# Reading a nanobody interface on a DUF503 protein

A leucine on one strand of the target, within reach of a helix rich in charged side chains, gives this site its mixed greasy and polar character. The target is the DUF503 domain-containing protein from Dolosicoccus paucivorans, and the binder is a nanobody, numbered sequentially along its chain. All structures and binding effects here are model predictions, so experiments might show something different.

Target sequence: MSYVIVTAYEVELYFFESHHLKDKRRVLKSLIQRGRQRFGLSISEVDHLDHWQTGTIGLAIVSNSDSHNERIIDRFLKAIEEWYPVEITKLSRY

Starting nanobody: QVQLQESGGGLVQAGGSLRLSCAASGSSLKIYTWGWYRQAPGKQREFVAISRKKFTSYAGSVKGRFTISRDNAKNTVYLQMNSLEPEDTAVYYCNVPTPDGDYWGQGTQVTVSA

The predicted pose of the binder on its target:
């Protein structure tokens, strides 16, 4: 029996300390790196690439369990609001 | 020890409505993500709806017809199911993933007749 469960999200972020595109990009680059390294996420910026205060990331994770995937995503989403000057403004599961 | 119990399933004609409930006992789960999944005979379980903090998301096949909501005081999540179609026939499960474990209800049957 093989269960391959892919869970994917689109996450829109507001960068409330950003004043320039460079500010957003610095924070977002770190956030994406940590998502990949510490949470095992496949993650990239997918919209608002040139917006100085808004960014949209797409992320995905695979395992054999829906609830495992959601638990990892929960930890990531909590971590980014705790460690970065960002607010999650939209969150959509595919 | 936490237990989830679904209720509210039944038989309904196409176009009808049902409201499912999932109540948790044992401890509060209000800080966690709550989800609804469904499984029709011979098919894999599929995502229906999820409530995470202030955000909700839905499978494309139910968007606009189903609404997930919660009552944290009652430690309960709901699924309001409108405009039901025969293709919605399935056993519906609620789920709460936590660091301590993965909690699932036993399921409630929803049958939509043409």
């Amino acid at each position: 029996m093989s269960y391959v469960i892919v869970t994917a999200y689109e996450v829109e972020l507001y960068f409330f300390e950003s004043h320039h595109l460079k500010d957003k990009r610095r924070v977002l680059k770190s956030l994406i790196q940590r998502g990949r390294q510490r949470f095992g996420l496949s993650i990239s910026e997918v919209d608002h690439l040139d917006h100085w205060q808004t960014g949209t990331i797409g992320l995905a994770i695979v395992s054999n369990s829906d609830s495992h995937n959601e638990r990892i995503i929960d930890r990531f989403l909590k971590a980014i609001e705790e460690w970065y000057p960002v607010e999650i403004t939209k969150l959509s599961r595919y | 020890q936490v237990q989830l119990q679904e209720s509210g399933g039944g038989l309904v004609q196409a176009g009808g409505s049902l409201r499912l409930s999932c109540a948790a006992s044992g401890s509060s789960l209000k800080i966690y993500t709550w989800g609804w999944y469904r499984q029709a005979p011979g098919k894999q379980r599929e995502f229906v709806a999820i409530s995470r903090k202030k955000f909700t998301s839905y499978a494309g096949s139910v968007k606009g017809r189903f609404t997930i909501s919660r009552d944290n005081a009652k430690n309960t999540v709901y699924l309001q199911m409108n405009s039901l179609e025969p293709e919605d026939t399935a056993v519906y499960y609620c789920n709460v993933p936590t660091p301590d474990g993965d909690y699932w209800g036993q399921g409630t049957q929803v049958t939509v007749s043409a």

Each design was compared with the baseline, meaning the best sequence up to that point.

## 1. Phe55 to Gly

Changing binder Phe55 to Gly was predicted to weaken binding. This CDR2 ring had rested on the target strand at Ile88, Thr89, Lys90 and Leu91. Glycine has no side chain to cover that surface, which may be why the nanobody could no longer be placed reliably.

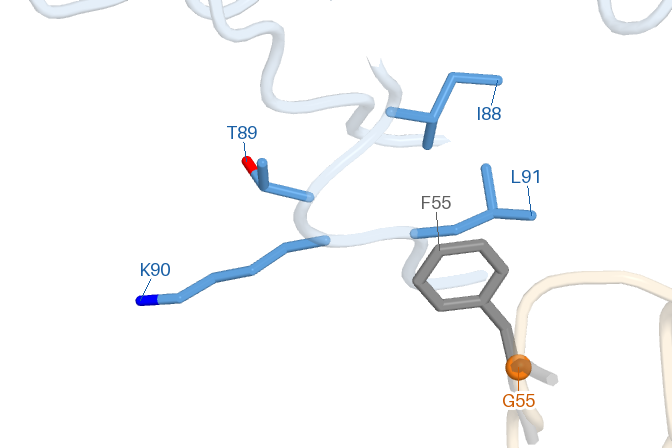
Phe55 to Gly, laid onto the earlier pose beside target Ile88 to Leu91, with the old side chain gray, the new residue orange and the target blue. In every panel, a dashed line is a polar contact in that particular model; the text goes by what most predictions agree on, which may be fewer bonds.

## 2. Asp102 to Gln

Asp102 to Gln, in CDR3, was expected to hurt. The aspartate had hydrogen bonded to Ser67 on a target helix. Glutamine is longer and neutral, so reach or charge could have mattered, but the resulting pose was too uncertain to tell.

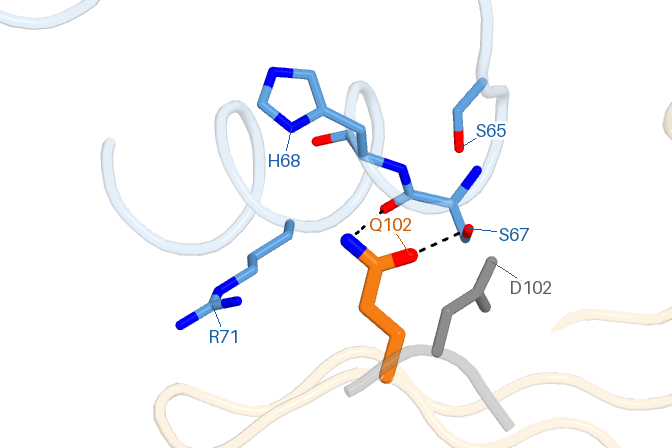
Asp102 to Gln near target Ser65, Ser67, His68 and Arg71.

## 3. Gly101 to Ile

Weaker binding was predicted for Gly101 to Ile. This CDR3 glycine had no consistent contact with the target, yet the variant lacked a dependable pose. Glycine permits backbone angles that other residues resist, so loop shape is a possible cause.

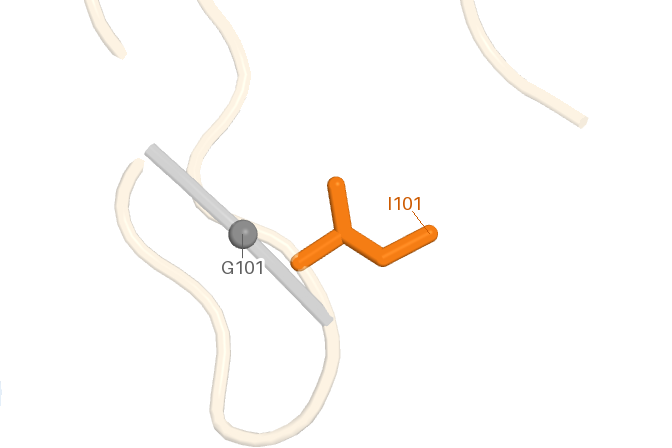
Gly101 to Ile, with no target residue close enough to draw.

## 4. Gly101 to Leu

Gly101 to Leu was also expected to hurt, and its placement was unclear. Leucine branches farther from the backbone than isoleucine, so branch position alone seemed an unlikely explanation.

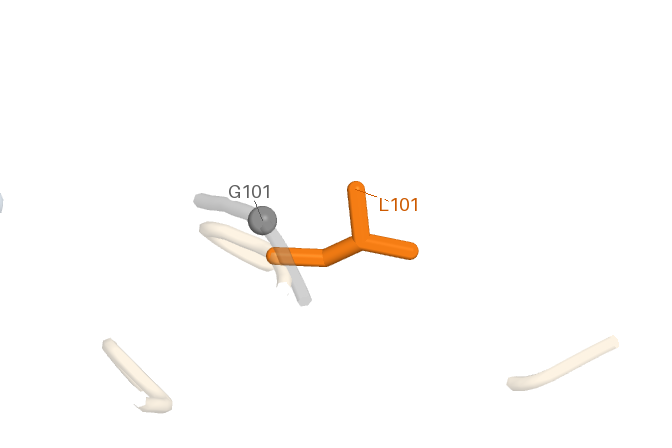
Gly101 to Leu, with no target residue in range.

## 5. Gly101 to Asp

The substitution Gly101 to Asp was predicted to weaken binding, again with an unresolved pose. Charged and greasy replacements had now both lost out, suggesting that the loop needed glycine's flexibility or small size.

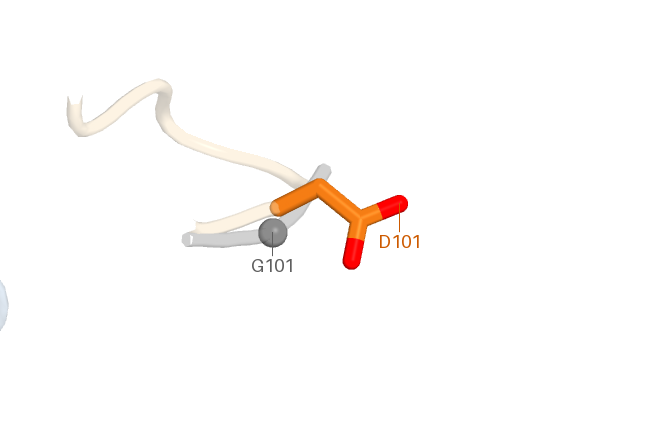
Gly101 to Asp, with no target residue nearby to show.

## 6. Phe55 to Asp

Binding was expected to suffer with Phe55 to Asp. No trustworthy arrangement replaced the ring's contacts with target Ile88 through Leu91. A short carboxylate probably covers this patch poorly and is costly to strip of water.

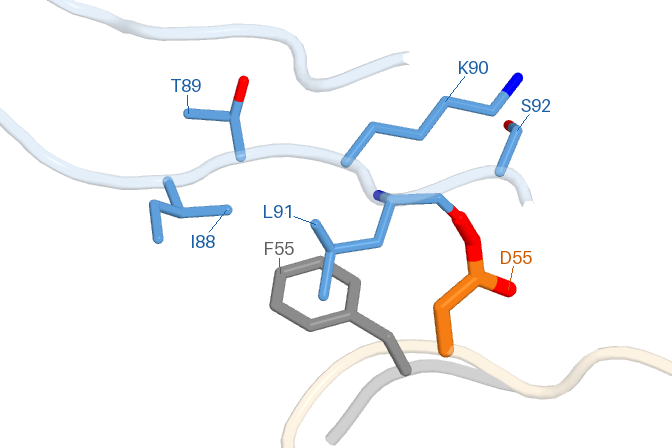
Phe55 to Asp beside target Ile88 to Ser92.

## 7. Lys30 to Ser and Arg52 to Phe

Together, Lys30 to Ser and Arg52 to Phe were predicted to strengthen binding, and both entered the baseline. Position 30, in CDR1, made no lasting target contact before or after. In CDR2, Arg52 had formed salt bridges with target Glu70 and Asp74, hydrogen bonded to Tyr9, and leaned on Leu77 and Leu91. Phenylalanine gave up the polar links, kept both leucines and added Lys78.

Elsewhere, the backbones of binder Ile31 and Thr33 gained hydrogen bonds to target Lys78 and Asp74, respectively. Binder Gln44 met target Tyr3, while binder Ile50 left target Glu70. A ring plausibly suited the leucines between helix and strand, but neither substitution was tested alone, so the credit cannot be divided.

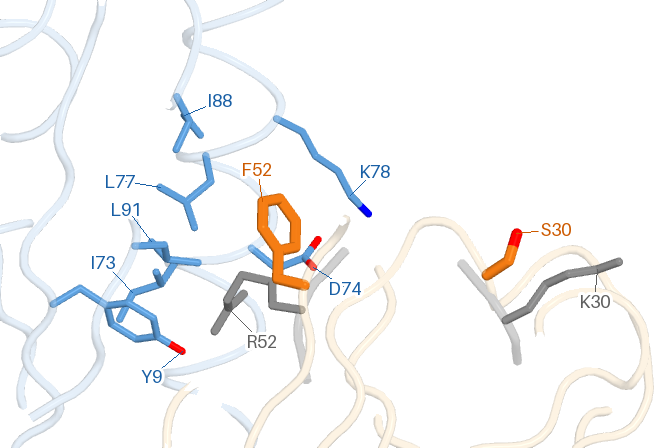
Arg52 to Phe, made with Lys30 to Ser, with target Tyr9, Asp74, Leu77, Lys78 and Leu91 among those drawn.

## 8. Phe52 to Leu

Phe52 to Leu was expected to hurt badly. The ring had lain against target Leu77, Lys78 and Leu91, whereas the leucine variant found no convincing position. Hydrophobicity alone was apparently insufficient, and the longer reach or flat face shared by phenylalanine and arginine may have mattered.

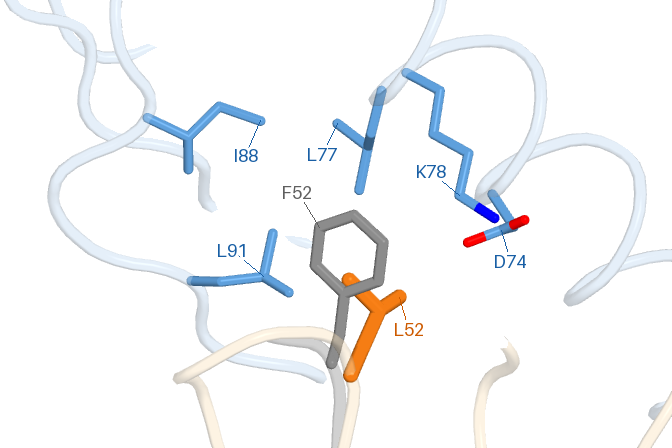
Phe52 to Leu among target Asp74, Leu77, Lys78, Ile88 and Leu91.

## 9. Tyr32 to Phe

Predicted binding weakened with Tyr32 to Phe. This CDR1 tyrosine had only grazed target Asp74 and Lys78, but removing its hydroxyl left the pose in doubt. A polar tip may suit those charged neighbors, although such light contact did not establish it.

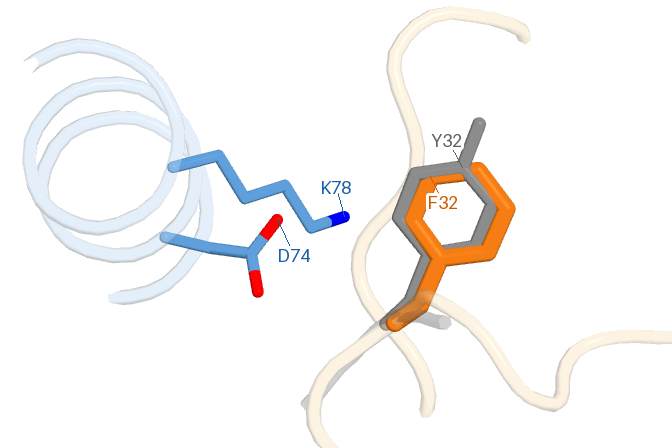
Tyr32 to Phe near target Asp74 and Lys78.

## 10. Asn95 to Arg

Asn95 to Arg was predicted to weaken binding sharply. At the base of CDR3, the asparagine had just brushed target Ser67. The much longer arginine may have crowded that spot, though there was no reliable complex to confirm this.

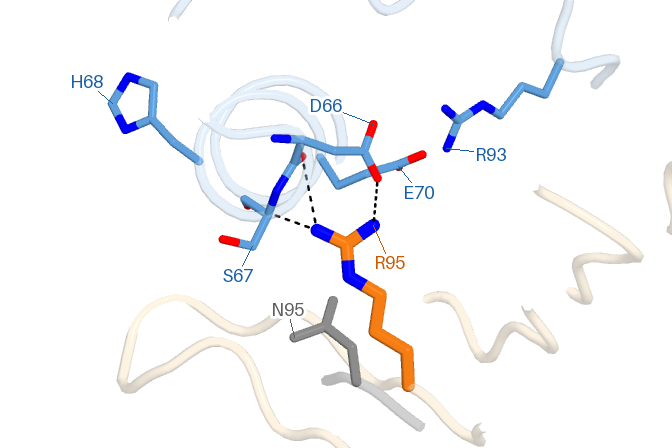
Asn95 to Arg near target Asp66, Ser67, His68, Glu70 and Arg93.

## 11. Tyr32 to Asn

A large loss in binding was predicted for Tyr32 to Asn, with no settled pose. Asparagine is polar but much shorter than the tyrosine that skimmed target Asp74 and Lys78. Read alongside the phenylalanine result, this suggested that both ring and hydroxyl contributed.

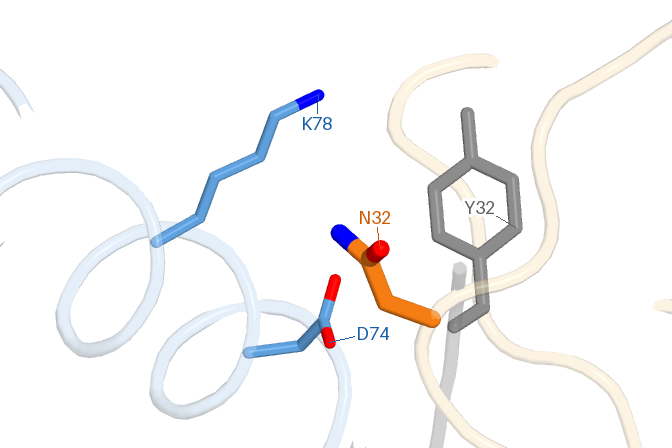
Tyr32 to Asn beside target Asp74 and Lys78.

## 12. Asp102 to Thr

Asp102 to Thr was expected to hurt considerably. The baseline aspartate had nestled against target Ser67 and hydrogen bonded to it, while the variant's placement was uncertain. Threonine and glutamine can both form hydrogen bonds, so the missing carboxylate was a plausible common cause.

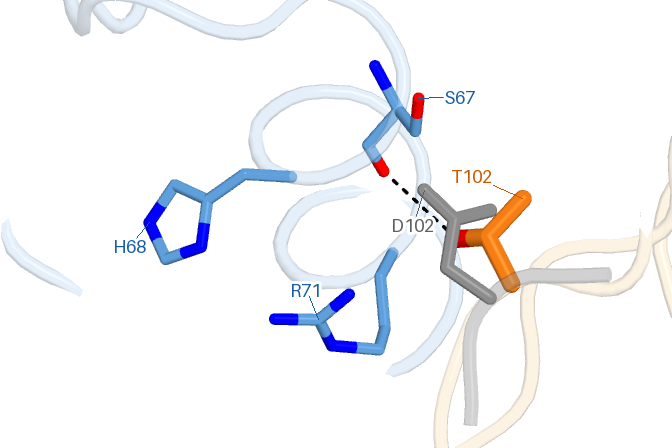
Asp102 to Thr near target Ser67, His68 and Arg71.

## 13. Pro99 to Asp

Pro99 to Asp was expected to help, and it was carried forward. The CDR3 proline had made only glancing contact with target Arg71, whereas aspartate formed a salt bridge with target Arg75. That charge pairing probably outweighed the loss of binder Gln44's contact with target Tyr3.

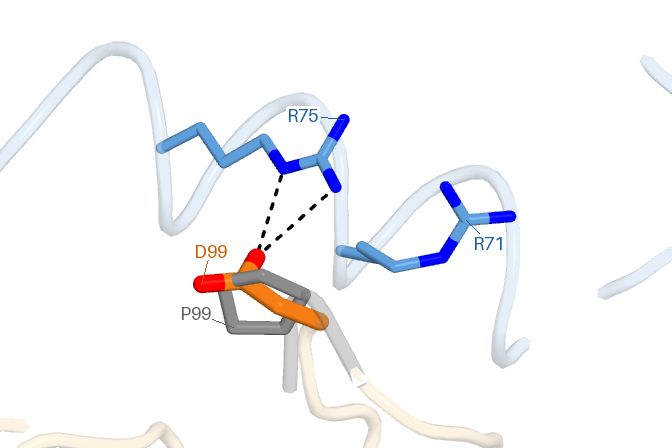
Pro99 to Asp with target Arg71 and Arg75.

## 14. Ser28 to Thr

Much weaker binding was predicted for Ser28 to Thr. Neither residue at this CDR1 position touched the target consistently. Binder Ile50 lost contact with target Tyr9, but the contacts did not explain so large an effect from one added methyl group.

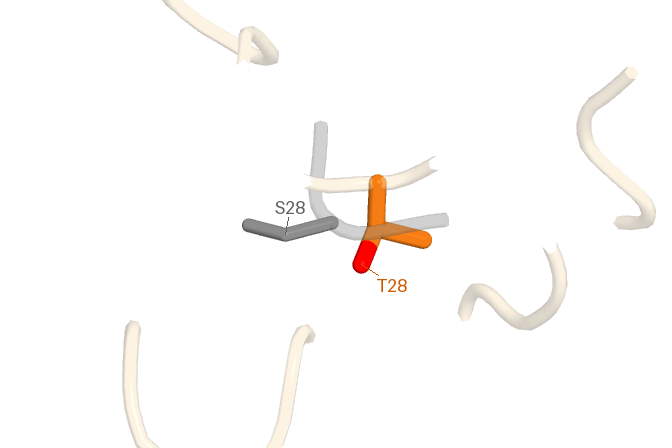
Ser28 to Thr, too far from the target for any of its residues to be drawn.

## 15. Thr33 to Ser

Thr33 to Ser was predicted to weaken binding greatly. This CDR1 threonine had hydrogen bonded to target Asp74 through both backbone and side chain. Serine keeps those groups, yet no dependable pose emerged. Threonine's methyl may have oriented the hydroxyl or filled space beside the helix.

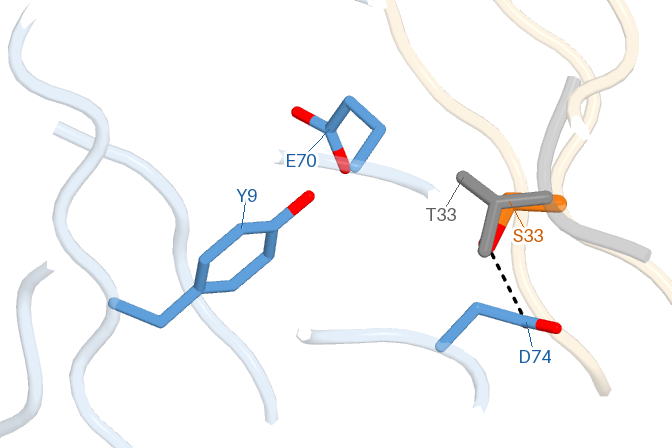
Thr33 to Ser near target Tyr9, Glu70 and Asp74.

## 16. Phe55 to Trp

Phe55 to Trp was expected to do substantial harm. Tryptophan touched the same target stretch, Ile88 through Leu91, so the contacts gave no explanation. With smaller and larger replacements all faring worse, phenylalanine's particular shape seemed to fit best.

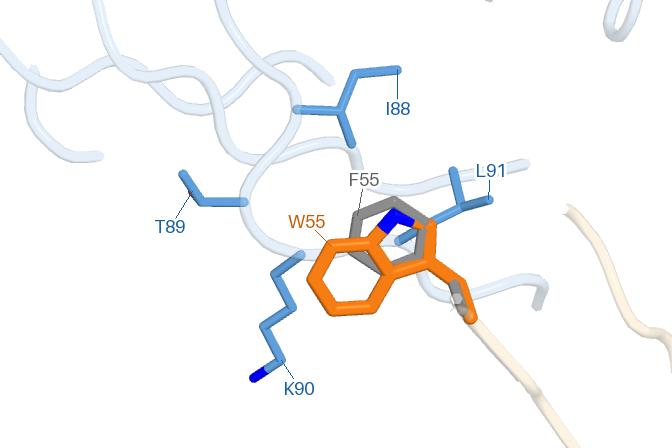
Phe55 to Trp against target Ile88 to Leu91.

## 17. Leu29 to Ser

Leu29 to Ser was predicted to strengthen binding and joined the baseline. Neither version of this CDR1 residue held a target contact, so the effect was presumably indirect.

In the binder's framework, Tyr37 gained contact with target Ser67 and lost its hydrogen bond to Arg93. Binder Gln44 returned to target Tyr3 and hydrogen bonded to the backbone of Asn64. Binder Ile50 and Ser57 parted from target Tyr9 and Ser92, respectively. The nanobody may have shifted its seating, though these exchanges did not show why that was favorable.

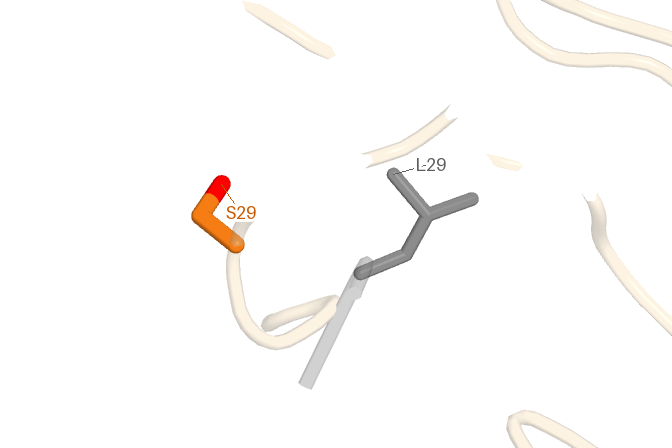
Leu29 to Ser, with the old binder laid onto the new pose and no target residue near enough to draw.

## What this target wants

Design 17 was the best overall, carrying Leu29 to Ser, Lys30 to Ser, Arg52 to Phe and Pro99 to Asp. It had a confidently modelled interface and was predicted to bind far better than the starting nanobody.

Final nanobody: QVQLQESGGGLVQAGGSLRLSCAASGSSSSIYTWGWYRQAPGKQREFVAISFKKFTSYAGSVKGRFTISRDNAKNTVYLQMNSLEPEDTAVYYCNVPTDDGDYWGQGTQVTVSA

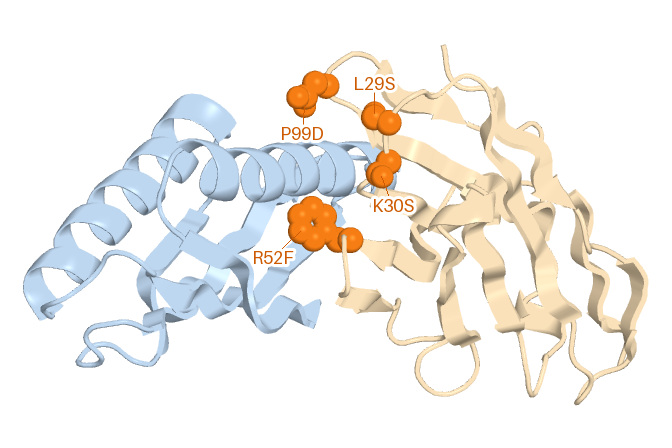
The final complex, with the target pale blue, the binder pale orange and the side chains that differ from the start as orange spheres.

The predictions favor phenylalanine at binder positions 52 and 55. In the final model, Phe52 lay against target Leu77, Lys78, Ile88 and Leu91, while Phe55 covered the strand from Ile88 to Leu91.

Along the charged helix, they favor well-fitted polar groups: binder Thr33 hydrogen bonded to target Asp74, and binder Tyr32 rested on Lys78 and bonded to Glu81. Binder Lys53 paired with Glu81 too, and framework Tyr37, Gln44 and Phe47 extended the interface, but these four were never varied.

In CDR3, they favor aspartate at 99 and 102, glycine at 101, and asparagine over arginine at 95. Asp99's salt bridge was not evident in the final model, and Asp102 had come to lie against target Arg71, so their exact partners are less certain.

Away from the interface, they favor serine at binder positions 28 and 29. The main thing they warn against is assuming that a similar residue will do: leucine at 52, tryptophan at 55 and serine at 33 each carried a large predicted cost.